Student: The target's only tryptophan lies on a strand at the site where this minibinder sits. The target is a Rieske domain-containing protein from Leadbetterella byssophila.

Target sequence: MKKALIPLLALFLLSCEEGTLPDPSPGNPDALNLSLDLDHSEYSKLRTVGQSHLLVKEKIIVARIEGNNFKAVSGYCPSDGITPITYNSSNKTFSCSKDNITYDLDGKAKSGGNHLTAYKAWFVVNNSNGIVRIAEN

Starting binder sequence: MSIAEERKAFRAEFKEKLDELKALIEELRDYLIPKHLKFYRERAAELQSAYDYLKTMSVKEYLDTRESLGMKLSDILKYVIGLREKKRRRNQ

The two are predicted to dock like this:
């Protein structure tokens, strides 16, 4: 019984779509790829170091750590999927108030518990407020 | 080499790669679905804006951003070159 299930999972994993590159990357239009233009008022908090923004639809929180360094992780507590994660600029951590769990900037739980998903986040400079790009790791 | 000389060389190389990227996107325009074509044109426009700023940004900004900016252009260019190779294999 277990052996038949394993072959089915292997066949499913081999069903990758032809014509797309295999890895998530900044250049793959079919992977998660977000472009946050910081000139838009929705993202204006990210113009300031130490601030963060919750992407409600995507369930991602984005924080400006220092200078043009950004970090992005799951935006909601793993335990309930509805309590927002917050960014603590004083010690550069994320936290879930429901579970009293603190996470490092890569989403790793400091005290045990489930980790947050971490995303690639990077900054594209321009002659204005710049753009934050977010993609899957 | 001075920072000014290095910056001039970086800007020239960035421009060359950006022009190559734009040319490749247009070469592939009839093979890309409209959503993907829009995506790549937008990524090129973002990099064009960064290129325009390279001439006037502060030395601190240049030093802080040059590596990541160069890597991002190179990563996207590599991806699009891969798409052209996939197209060529399908047409054989």
């Amino acid at each position: 019984m277990k052996k038949a299930l394993i072959p089915l999972l292997a066949l499913f994993l081999l069903s990758c779509e032809e014509g797309t590159l295999p890895d998530p990357s900044p250049g793959n239009p079919d992977a998660l790829n977000l472009s946050l233009d910081l000139d838009h008022s929705e993202y204006s908090k990210l113009r300031t170091v130490g601030q963060s923004h919750l992407l409600v639809k995507e369930k991602i929180i984005v924080a400006r750590i220092e200078g043009n360094n950004f970090k992005a992780v799951s935006g909601y507590c793993p335990s309930d999927g509805i309590t927002p994660i917050t960014y603590n600029s004083s010690n550069k951590t994320f936290s879930c108030s429901k579970d009293n769990i603190t996470y490092d900037l890569d989403g790793k739980a400091k005290s045990g518990g489930n980790h947050l998903t971490a995303y690639k986040a990077w900054f594209v400079v321009n002659n204005s407020n710049g753009i934050v790009r977010i993609a899957e790791n | 080499m001075s920072i000014a000389e290095e910056r001039k060389a970086f800007r020239a190389e960035f421009k060359e790669k950006l022009d190559e990227l734009k040319a490749l996107i247009e070469e592939l325009r009839d093979y890309l679905i409209p959503k993907h074509l829009k995506f790549y044109r937008e990524r090129a426009a973002e990099l064009q804006s960064a290129y325009d700023y390279l001439k006037t940004m502060s030395v601190k900004e240049y030093l802080d951003t040059r590596e990541s900016l160069g890597m991002k252009l190179s990563d996207i260019l590599k991806y699009v070159i891969g798409l052209r190779e996939k197209k060529r294999r399908r047409n054989q």

Tutor: That is the target's Trp122, and the site also takes in its Val125, its Arg133 and a loop around Pro29. Every structure and binding verdict here comes from computation, not experiment. We compare each variant with the reference, the best design so far.

Student: Does the variant with binder replacements R43F, E46R and S49N retain less affinity than the starting design?

Tutor: Yes, it is predicted to retain far less, and it cannot be placed reliably. In the starting binder, Arg43 lies against the target's Arg133, Glu46 hydrogen-bonds to the target's Ser35 and rests on Ile131, and Ser49 grazes Asn126. An arginine at 46 may be repelled by Arg133, though the three replacements cannot be judged separately.

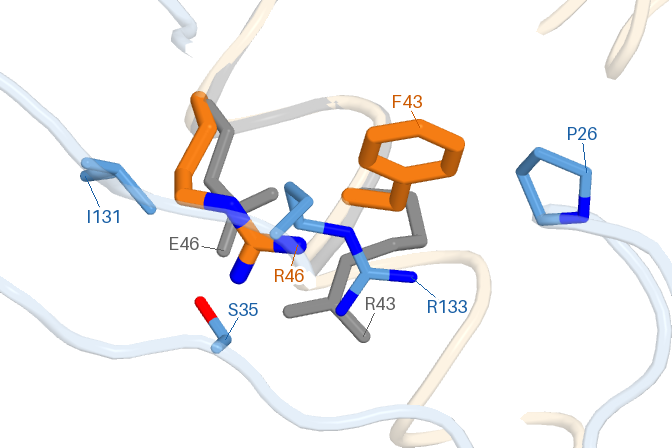
Binder replacements E46R and R43F on the reference pose near target Ser35, Ile131 and Arg133, with old side chains gray, new ones orange and target residues blue. Here and below, any dashes link polar atoms that lie close in one sampled model; the description keeps to bonds found in a majority of the models.

Student: Do T65S, S68N and D75E bring about stronger binding?

Tutor: Yes, stronger binding is predicted, and this variant becomes the reference. The binder's Ser65 keeps threonine's contact with the target's Val125. Ser68 only skimmed the target's Phe123, whereas the longer Asn68 hydrogen-bonds to its backbone. Glu75 brushes the target's Pro22 and Asp23, where aspartate had no lasting contact. The binder also shifts, bringing its Leu69 against Val125. The new hydrogen bond and nonpolar contact are plausible reasons, but no replacement is tested alone.

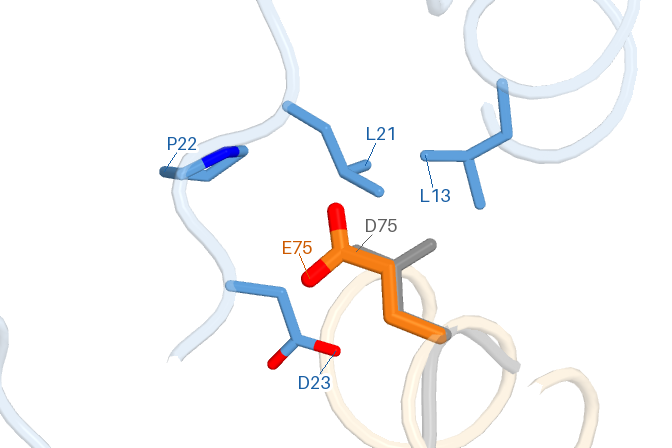
D75E near target Leu21, Pro22 and Asp23, with the old binder laid onto the new pose.

Student: How would S49E and R66N change the interaction?

Tutor: They would weaken it greatly, by prediction. Glu49 hydrogen-bonds to the target's Asn126, which serine only grazed, and the previously idle position 66 now skims Pro22 and Phe123. The binder moves, gaining contacts with the target's Pro26 and Asn28. However, its Arg43 leaves Arg133, its Glu46 leaves Ile131, and its Asn68 loses the backbone bond. Those losses seem to outweigh the gains.

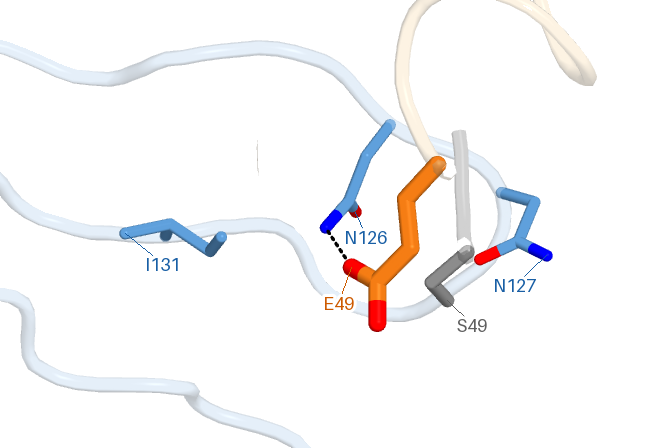
S49E beside target Asn126, Asn127 and Ile131.

Student: Is the effect of Y40F with E46Q enhancing, neutral or detrimental?

Tutor: Strongly detrimental in the prediction, with no dependable placement. Phenylalanine lacks the hydroxyl of the binder's Tyr40, which hydrogen-bonds to the backbone of the target's Gly27. Glutamine lacks the charge of Glu46, which in this reference forms a salt bridge with the target's Arg133. Both replacements preserve shape, so the lost polar chemistry probably matters at one position or both.

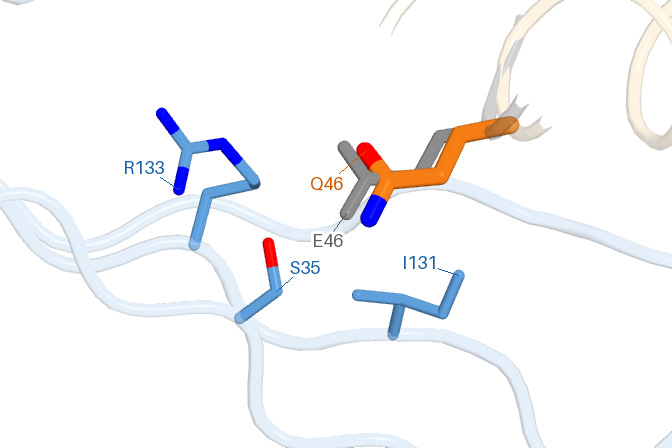
E46Q on the reference pose, near target Ser35, Ile131 and Arg133.

Student: Does the E75Q and Y79L variant retain less affinity?

Tutor: Yes, much less is expected, and its position is uncertain. The binder's Glu75 only brushes the target's Pro22 and Asp23, and its Tyr79 only brushes Pro24. The variant gives up a charge and an aromatic ring, but such faint contacts do not explain so large a drop.

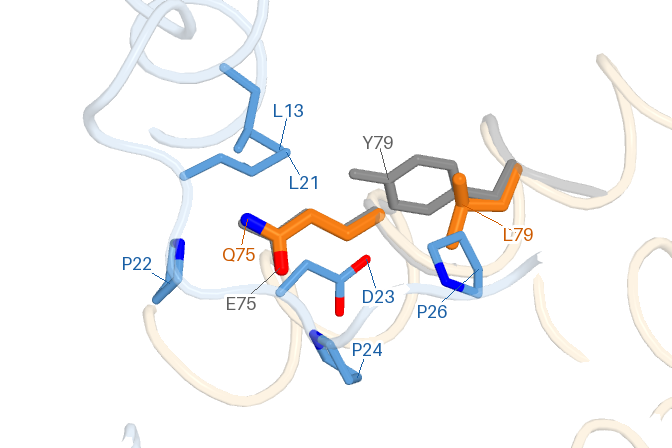
Y79L and E75Q on the reference pose, near target Pro22, Asp23, Pro24 and Pro26.

Student: Do R66E and E75V give stronger binding?

Tutor: No, predicted binding weakens sharply, and no trustworthy arrangement emerges. The binder's Arg66 has no regular partner on the target, and Glu75 touches it only lightly. Valine is a poor helix former and R66E reverses a charge, so the cause might lie within the binder's third helix.

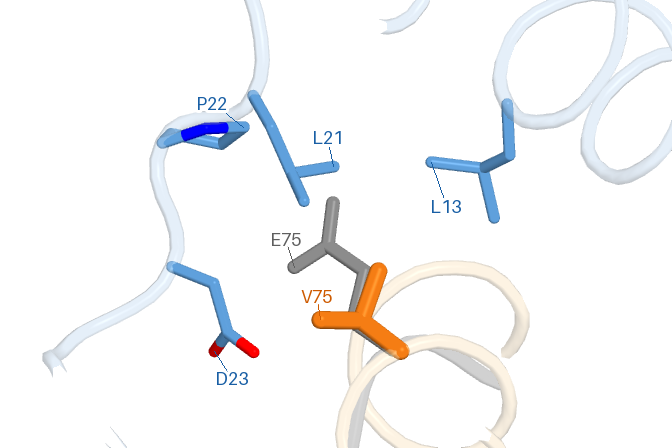
E75V on the reference pose, near target Leu21, Pro22 and Asp23.

Student: How would Y53F and E75M affect the interaction?

Tutor: They would weaken it considerably in the model, leaving the docking unresolved. The binder's Tyr53 lies across the target's Val125, Asn126 and Asn127. Phenylalanine keeps the ring but drops a hydroxyl that may suit those polar neighbors. Methionine also removes the charge at 75, so either could be responsible.

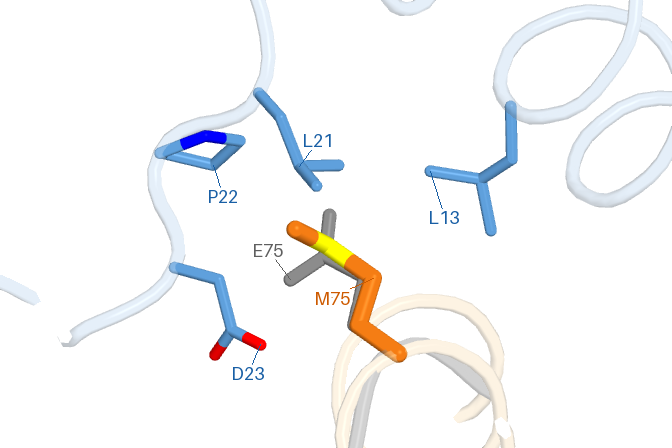
E75M on the reference pose, near target Leu21, Pro22 and Asp23.

Student: How do you classify A9Q, R43Y and E67S?

Tutor: As severely detrimental to predicted affinity, with no reliable binding geometry. The binder's Ala9 and Glu67 make no lasting target contact. Its Arg43 hydrogen-bonds to the target's Ser35 and lies against Arg133 despite their like charges. Arginine's reach and hydrogen bonding may be worth that repulsion, and a stiffer tyrosine may not reproduce them.

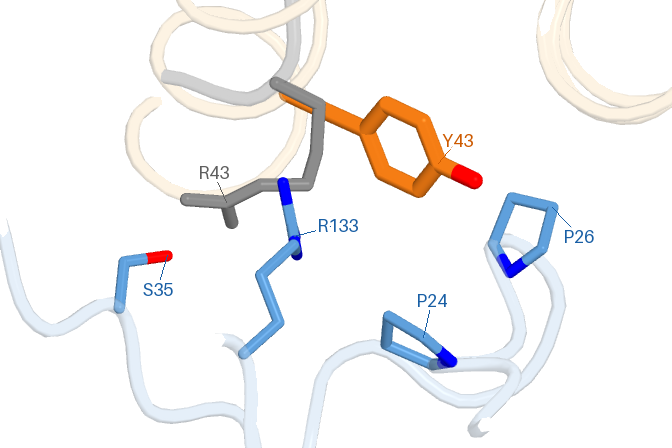
R43Y among target Pro24, Pro26, Ser35 and Arg133.

Student: Does the variant with E6K, K17R and E67R hold less affinity?

Tutor: Yes, far less by computation. None of these binder positions had a steady partner, and Lys6 still has none. Arg17 now rests on the target's Leu8, and Arg67 skims its Ser15 and Thr20. The binder shifts and its Leu69 loses the target's Val125. Contacts near the target's N-terminus seem a poor exchange for that one, though the added positive charge could also matter.

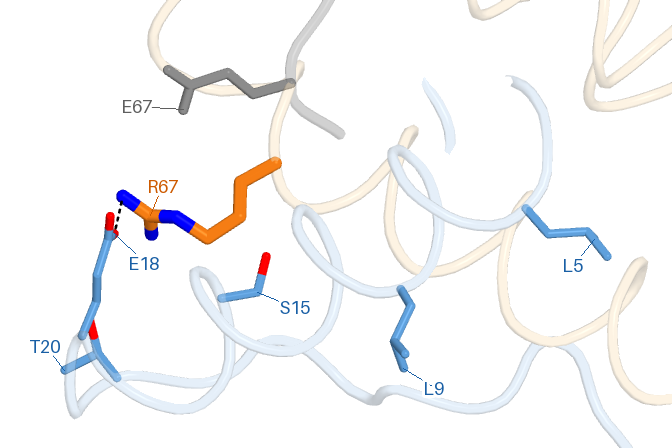
E67R near target Leu9, Ser15, Glu18 and Thr20.

Student: Do A9L and E46A strengthen binding?

Tutor: No, binding is expected to weaken greatly, and the binder finds no convincing position. Its Ala9 is away from the interface. Alanine at 46 is too short and nonpolar to keep glutamate's links to the target's Ser35 and Arg133, and offers less to Ile131. That makes E46A the likelier cause.

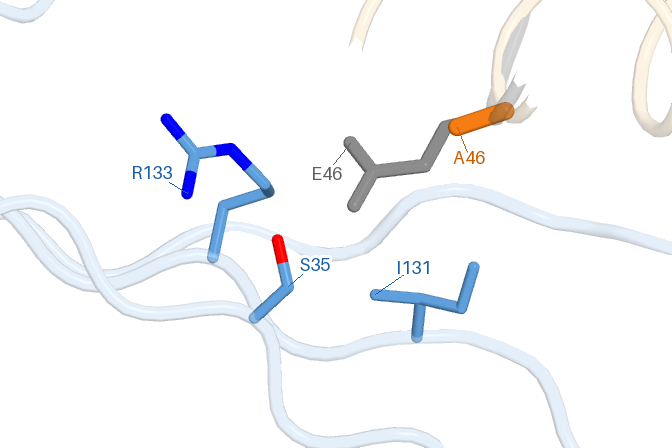
E46A on the reference pose, near target Ser35, Ile131 and Arg133.

Student: What would Y53K and Y79N do to the interaction?

Tutor: They would weaken it a great deal, according to a prediction that leaves the placement in doubt. The binder loses one ring from the target's Val125, Asn126 and Asn127, and another from beside Pro24. A flexible, charged lysine probably covers valine less well than tyrosine does, but its effect is not isolated.

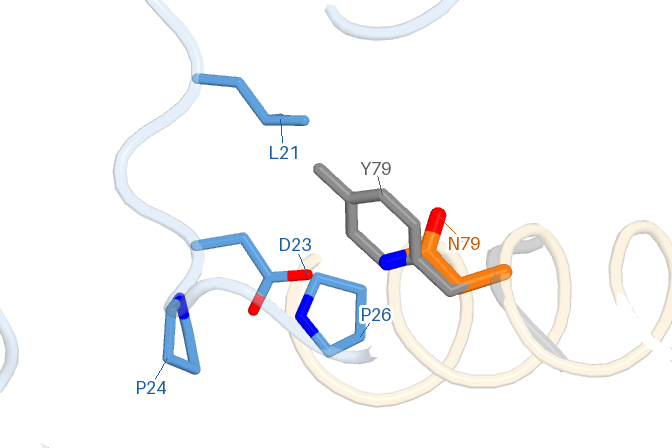
Y79N on the reference pose, near target Asp23, Pro24 and Pro26.

Student: Are Y62M, S65Y and M71V enhancing, neutral or detrimental?

Tutor: Heavily detrimental as modelled, with no settled docking. The binder's Tyr62 has no steady partner, and its Met71 just reaches the target's Leu9. Position 65 sits against the target's Val125, where both threonine and serine fit, so tyrosine may be too bulky. The other replacements could also disturb the helix.

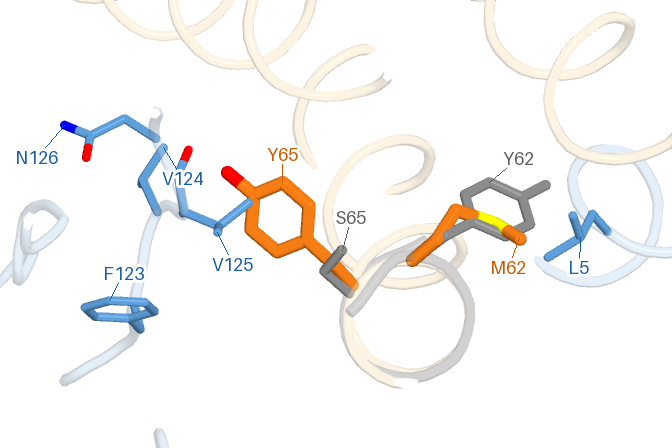
S65Y and Y62M on the reference pose, near target Phe123, Val124, Val125 and Asn126.

Student: Does the E6V, F10A and E46G variant keep less affinity?

Tutor: Yes, it is predicted to keep far less, and its placement is unreliable. The binder's Glu6 makes no steady contact, and its Phe10 only grazes the target's Ile6. Glycine at 46 leaves no side chain for the target's Ser35, Ile131 or Arg133, and may loosen the helix. This fits the other losses involving Glu46, although each includes further replacements.

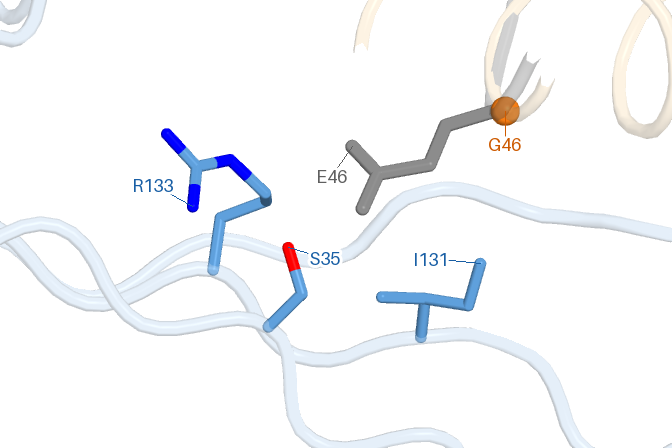
E46G on the reference pose, near target Ser35, Ile131 and Arg133.

Student: Is binding stronger with K17G, F39H and Y62F?

Tutor: No, computed binding is much weaker, with no credible arrangement. Of these binder residues, only Phe39 steadily touches the target, at Asn33. The smaller, more polar histidine may cover it less well, or glycine may destabilize the first helix.

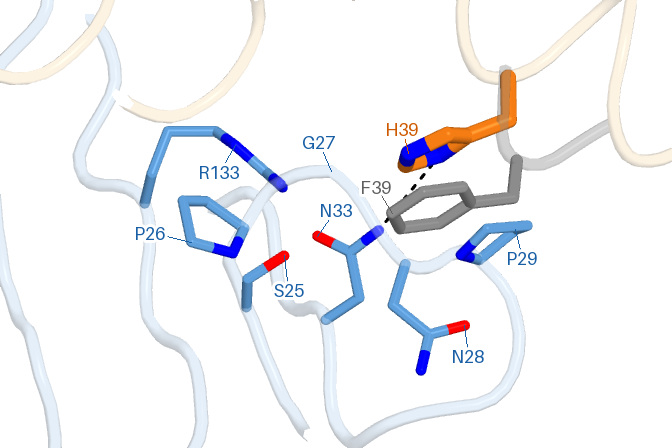
F39H near target Gly27, Pro29, Asn33 and Arg133.

Student: How would E6L, R43L and L69I alter the interaction?

Tutor: They would be expected to weaken it drastically, and the docking is again uncertain. Binder position 6 has no steady partner. Leucine at 43 cannot make arginine's hydrogen bond to the target's Ser35, and isoleucine at 69 reshapes the contact with Val125. Like phenylalanine and tyrosine, leucine removes the like-charge pairing with Arg133 without any visible benefit, though other replacements always cloud the comparison.

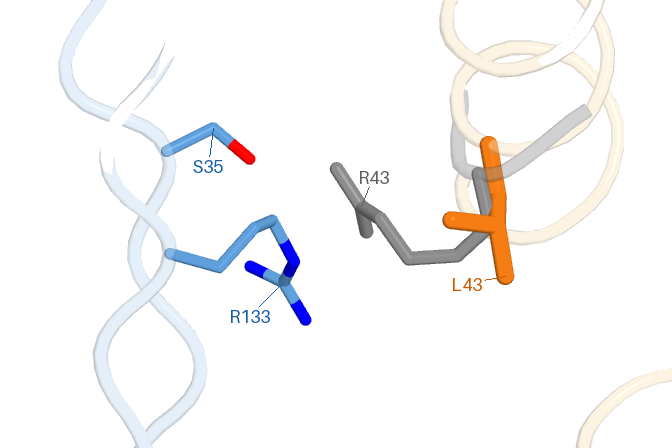
R43L on the reference pose, near target Ser35 and Arg133.

Student: How would you classify E6Q with E67D?

Tutor: Neutral, since predicted affinity stays about the same, and the reference is kept. The binder shifts, but neither position has steady target contact before or after. Mild changes off the interface appear to be tolerated here.

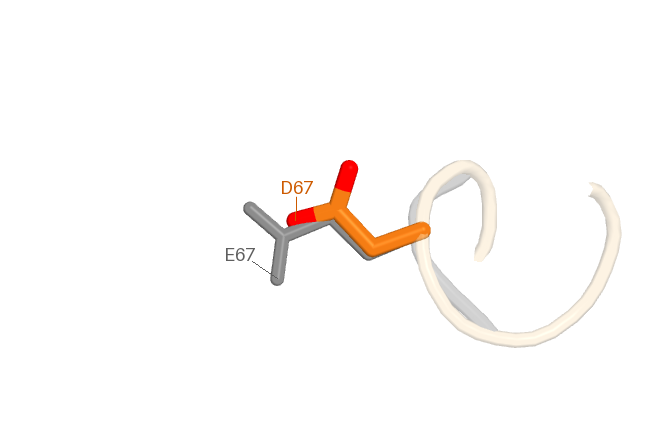
E67D with the old binder laid onto the new pose, and no target residue close enough to be drawn.

Student: Does the H36S and D52E variant retain less affinity?

Tutor: Yes, far less is predicted, and it cannot be positioned with confidence. The binder's His36 rests its ring against the target's Pro29, a contact serine is probably too small to keep. Asp52 has no steady partner, so suspicion falls mainly on the lost histidine.

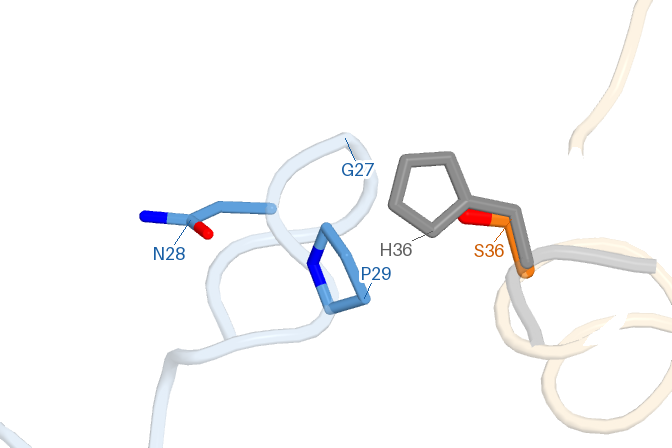
H36S on the reference pose, near target Gly27, Asn28 and Pro29.

Student: Do D52E and K72E bring about stronger binding?

Tutor: Yes, much stronger binding is predicted, and this variant becomes the reference. The binder's Lys72 simply lay against the target's Trp122. Glu72 hydrogen-bonds to that tryptophan and also meets Arg133, forming a salt bridge. A carboxylate suits this spot because both target side chains donate hydrogen bonds and one is positive.

As the binder shifts, its Arg43 bonds to the backbone of the target's Asn33, its Met71 meets Trp122 and its Glu75 meets Pro26, while its Glu46 loses the bond to Ser35. Glu52 still has no steady contact and also appears in the preceding variant, so K72E is the likely driver, though it is never tested alone.

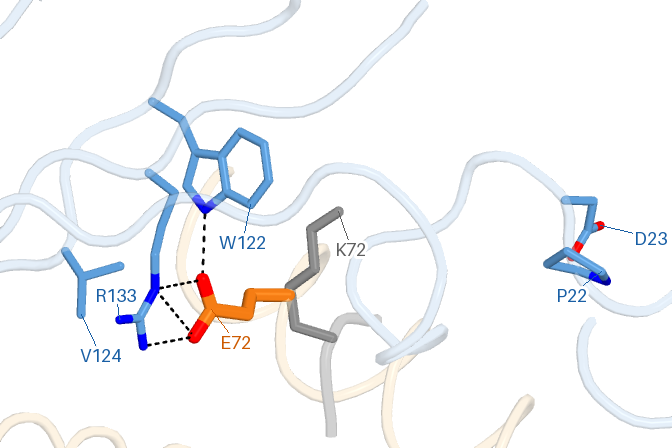
K72E near target Trp122, Val124 and Arg133.

Student: How would Y79K and L83Q change the interaction?

Tutor: They would weaken it in the prediction, so the reference stays. The binder's Tyr79 now lies along the target's Ser25, Gly27 and Asn28, hydrogen-bonding to Asn28. Lysine still touches Gly27 and Asn28 but loses that bond and Ser25. Position 83 stays out of contact. The binder moves, bringing its Phe39 to Gly27 and its Met71 to Pro26, but its Tyr40 and Arg43 lose their bonds to the target backbone and its Leu69 leaves Val125. The tyrosine may help hold the whole arrangement in place.

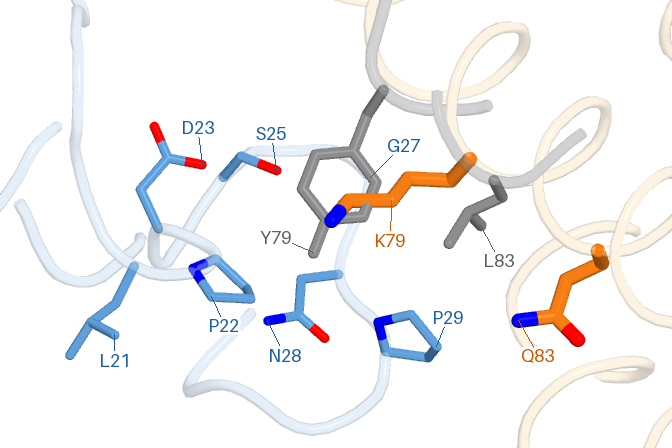
Y79K and L83Q near target Ser25, Gly27, Asn28 and Pro29.

Student: Which design is best overall?

Tutor: The one carrying D52E, T65S, S68N, K72E and D75E. It is predicted to bind far better than the start, with a confidently modelled interface.

Final binder sequence: MSIAEERKAFRAEFKEKLDELKALIEELRDYLIPKHLKFYRERAAELQSAYEYLKTMSVKEYLDSRENLGMELSEILKYVIGLREKKRRRNQ

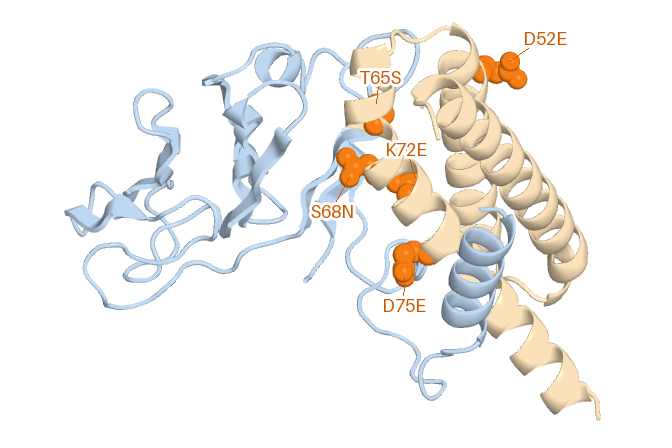
The final complex, with the target pale blue, the binder pale orange and side chains that differ from the start as orange spheres.

Student: What does this target want from a binder?

Tutor: The predictions favor acidic side chains around the target's Arg133: binder Glu72, which also bonds to Trp122, and Glu46, which also rests on Ile131. Along the target's strand, they favor binder Asn68 for the backbone of Phe123 and Met71 against Trp122. Around the target's Val125, they favor a small residue at binder position 65, with Tyr53, Met57 and Leu69 providing cover.

The target's loop from Ser25 to Asn33 is best matched by rings and hydrogen-bonding groups: the binder's His36, Phe39, Tyr40 and Tyr79, with Arg43 reaching the Asn33 backbone and Glu75 and Ile76 alongside Pro26 and Gly27.

The predictions argue against removing the acid at 46, putting a hydrophobic residue at 43, adding bulk at 65, losing the interface rings, or trading central contacts for peripheral ones. Since every variant combines replacements, each single-position preference remains an inference.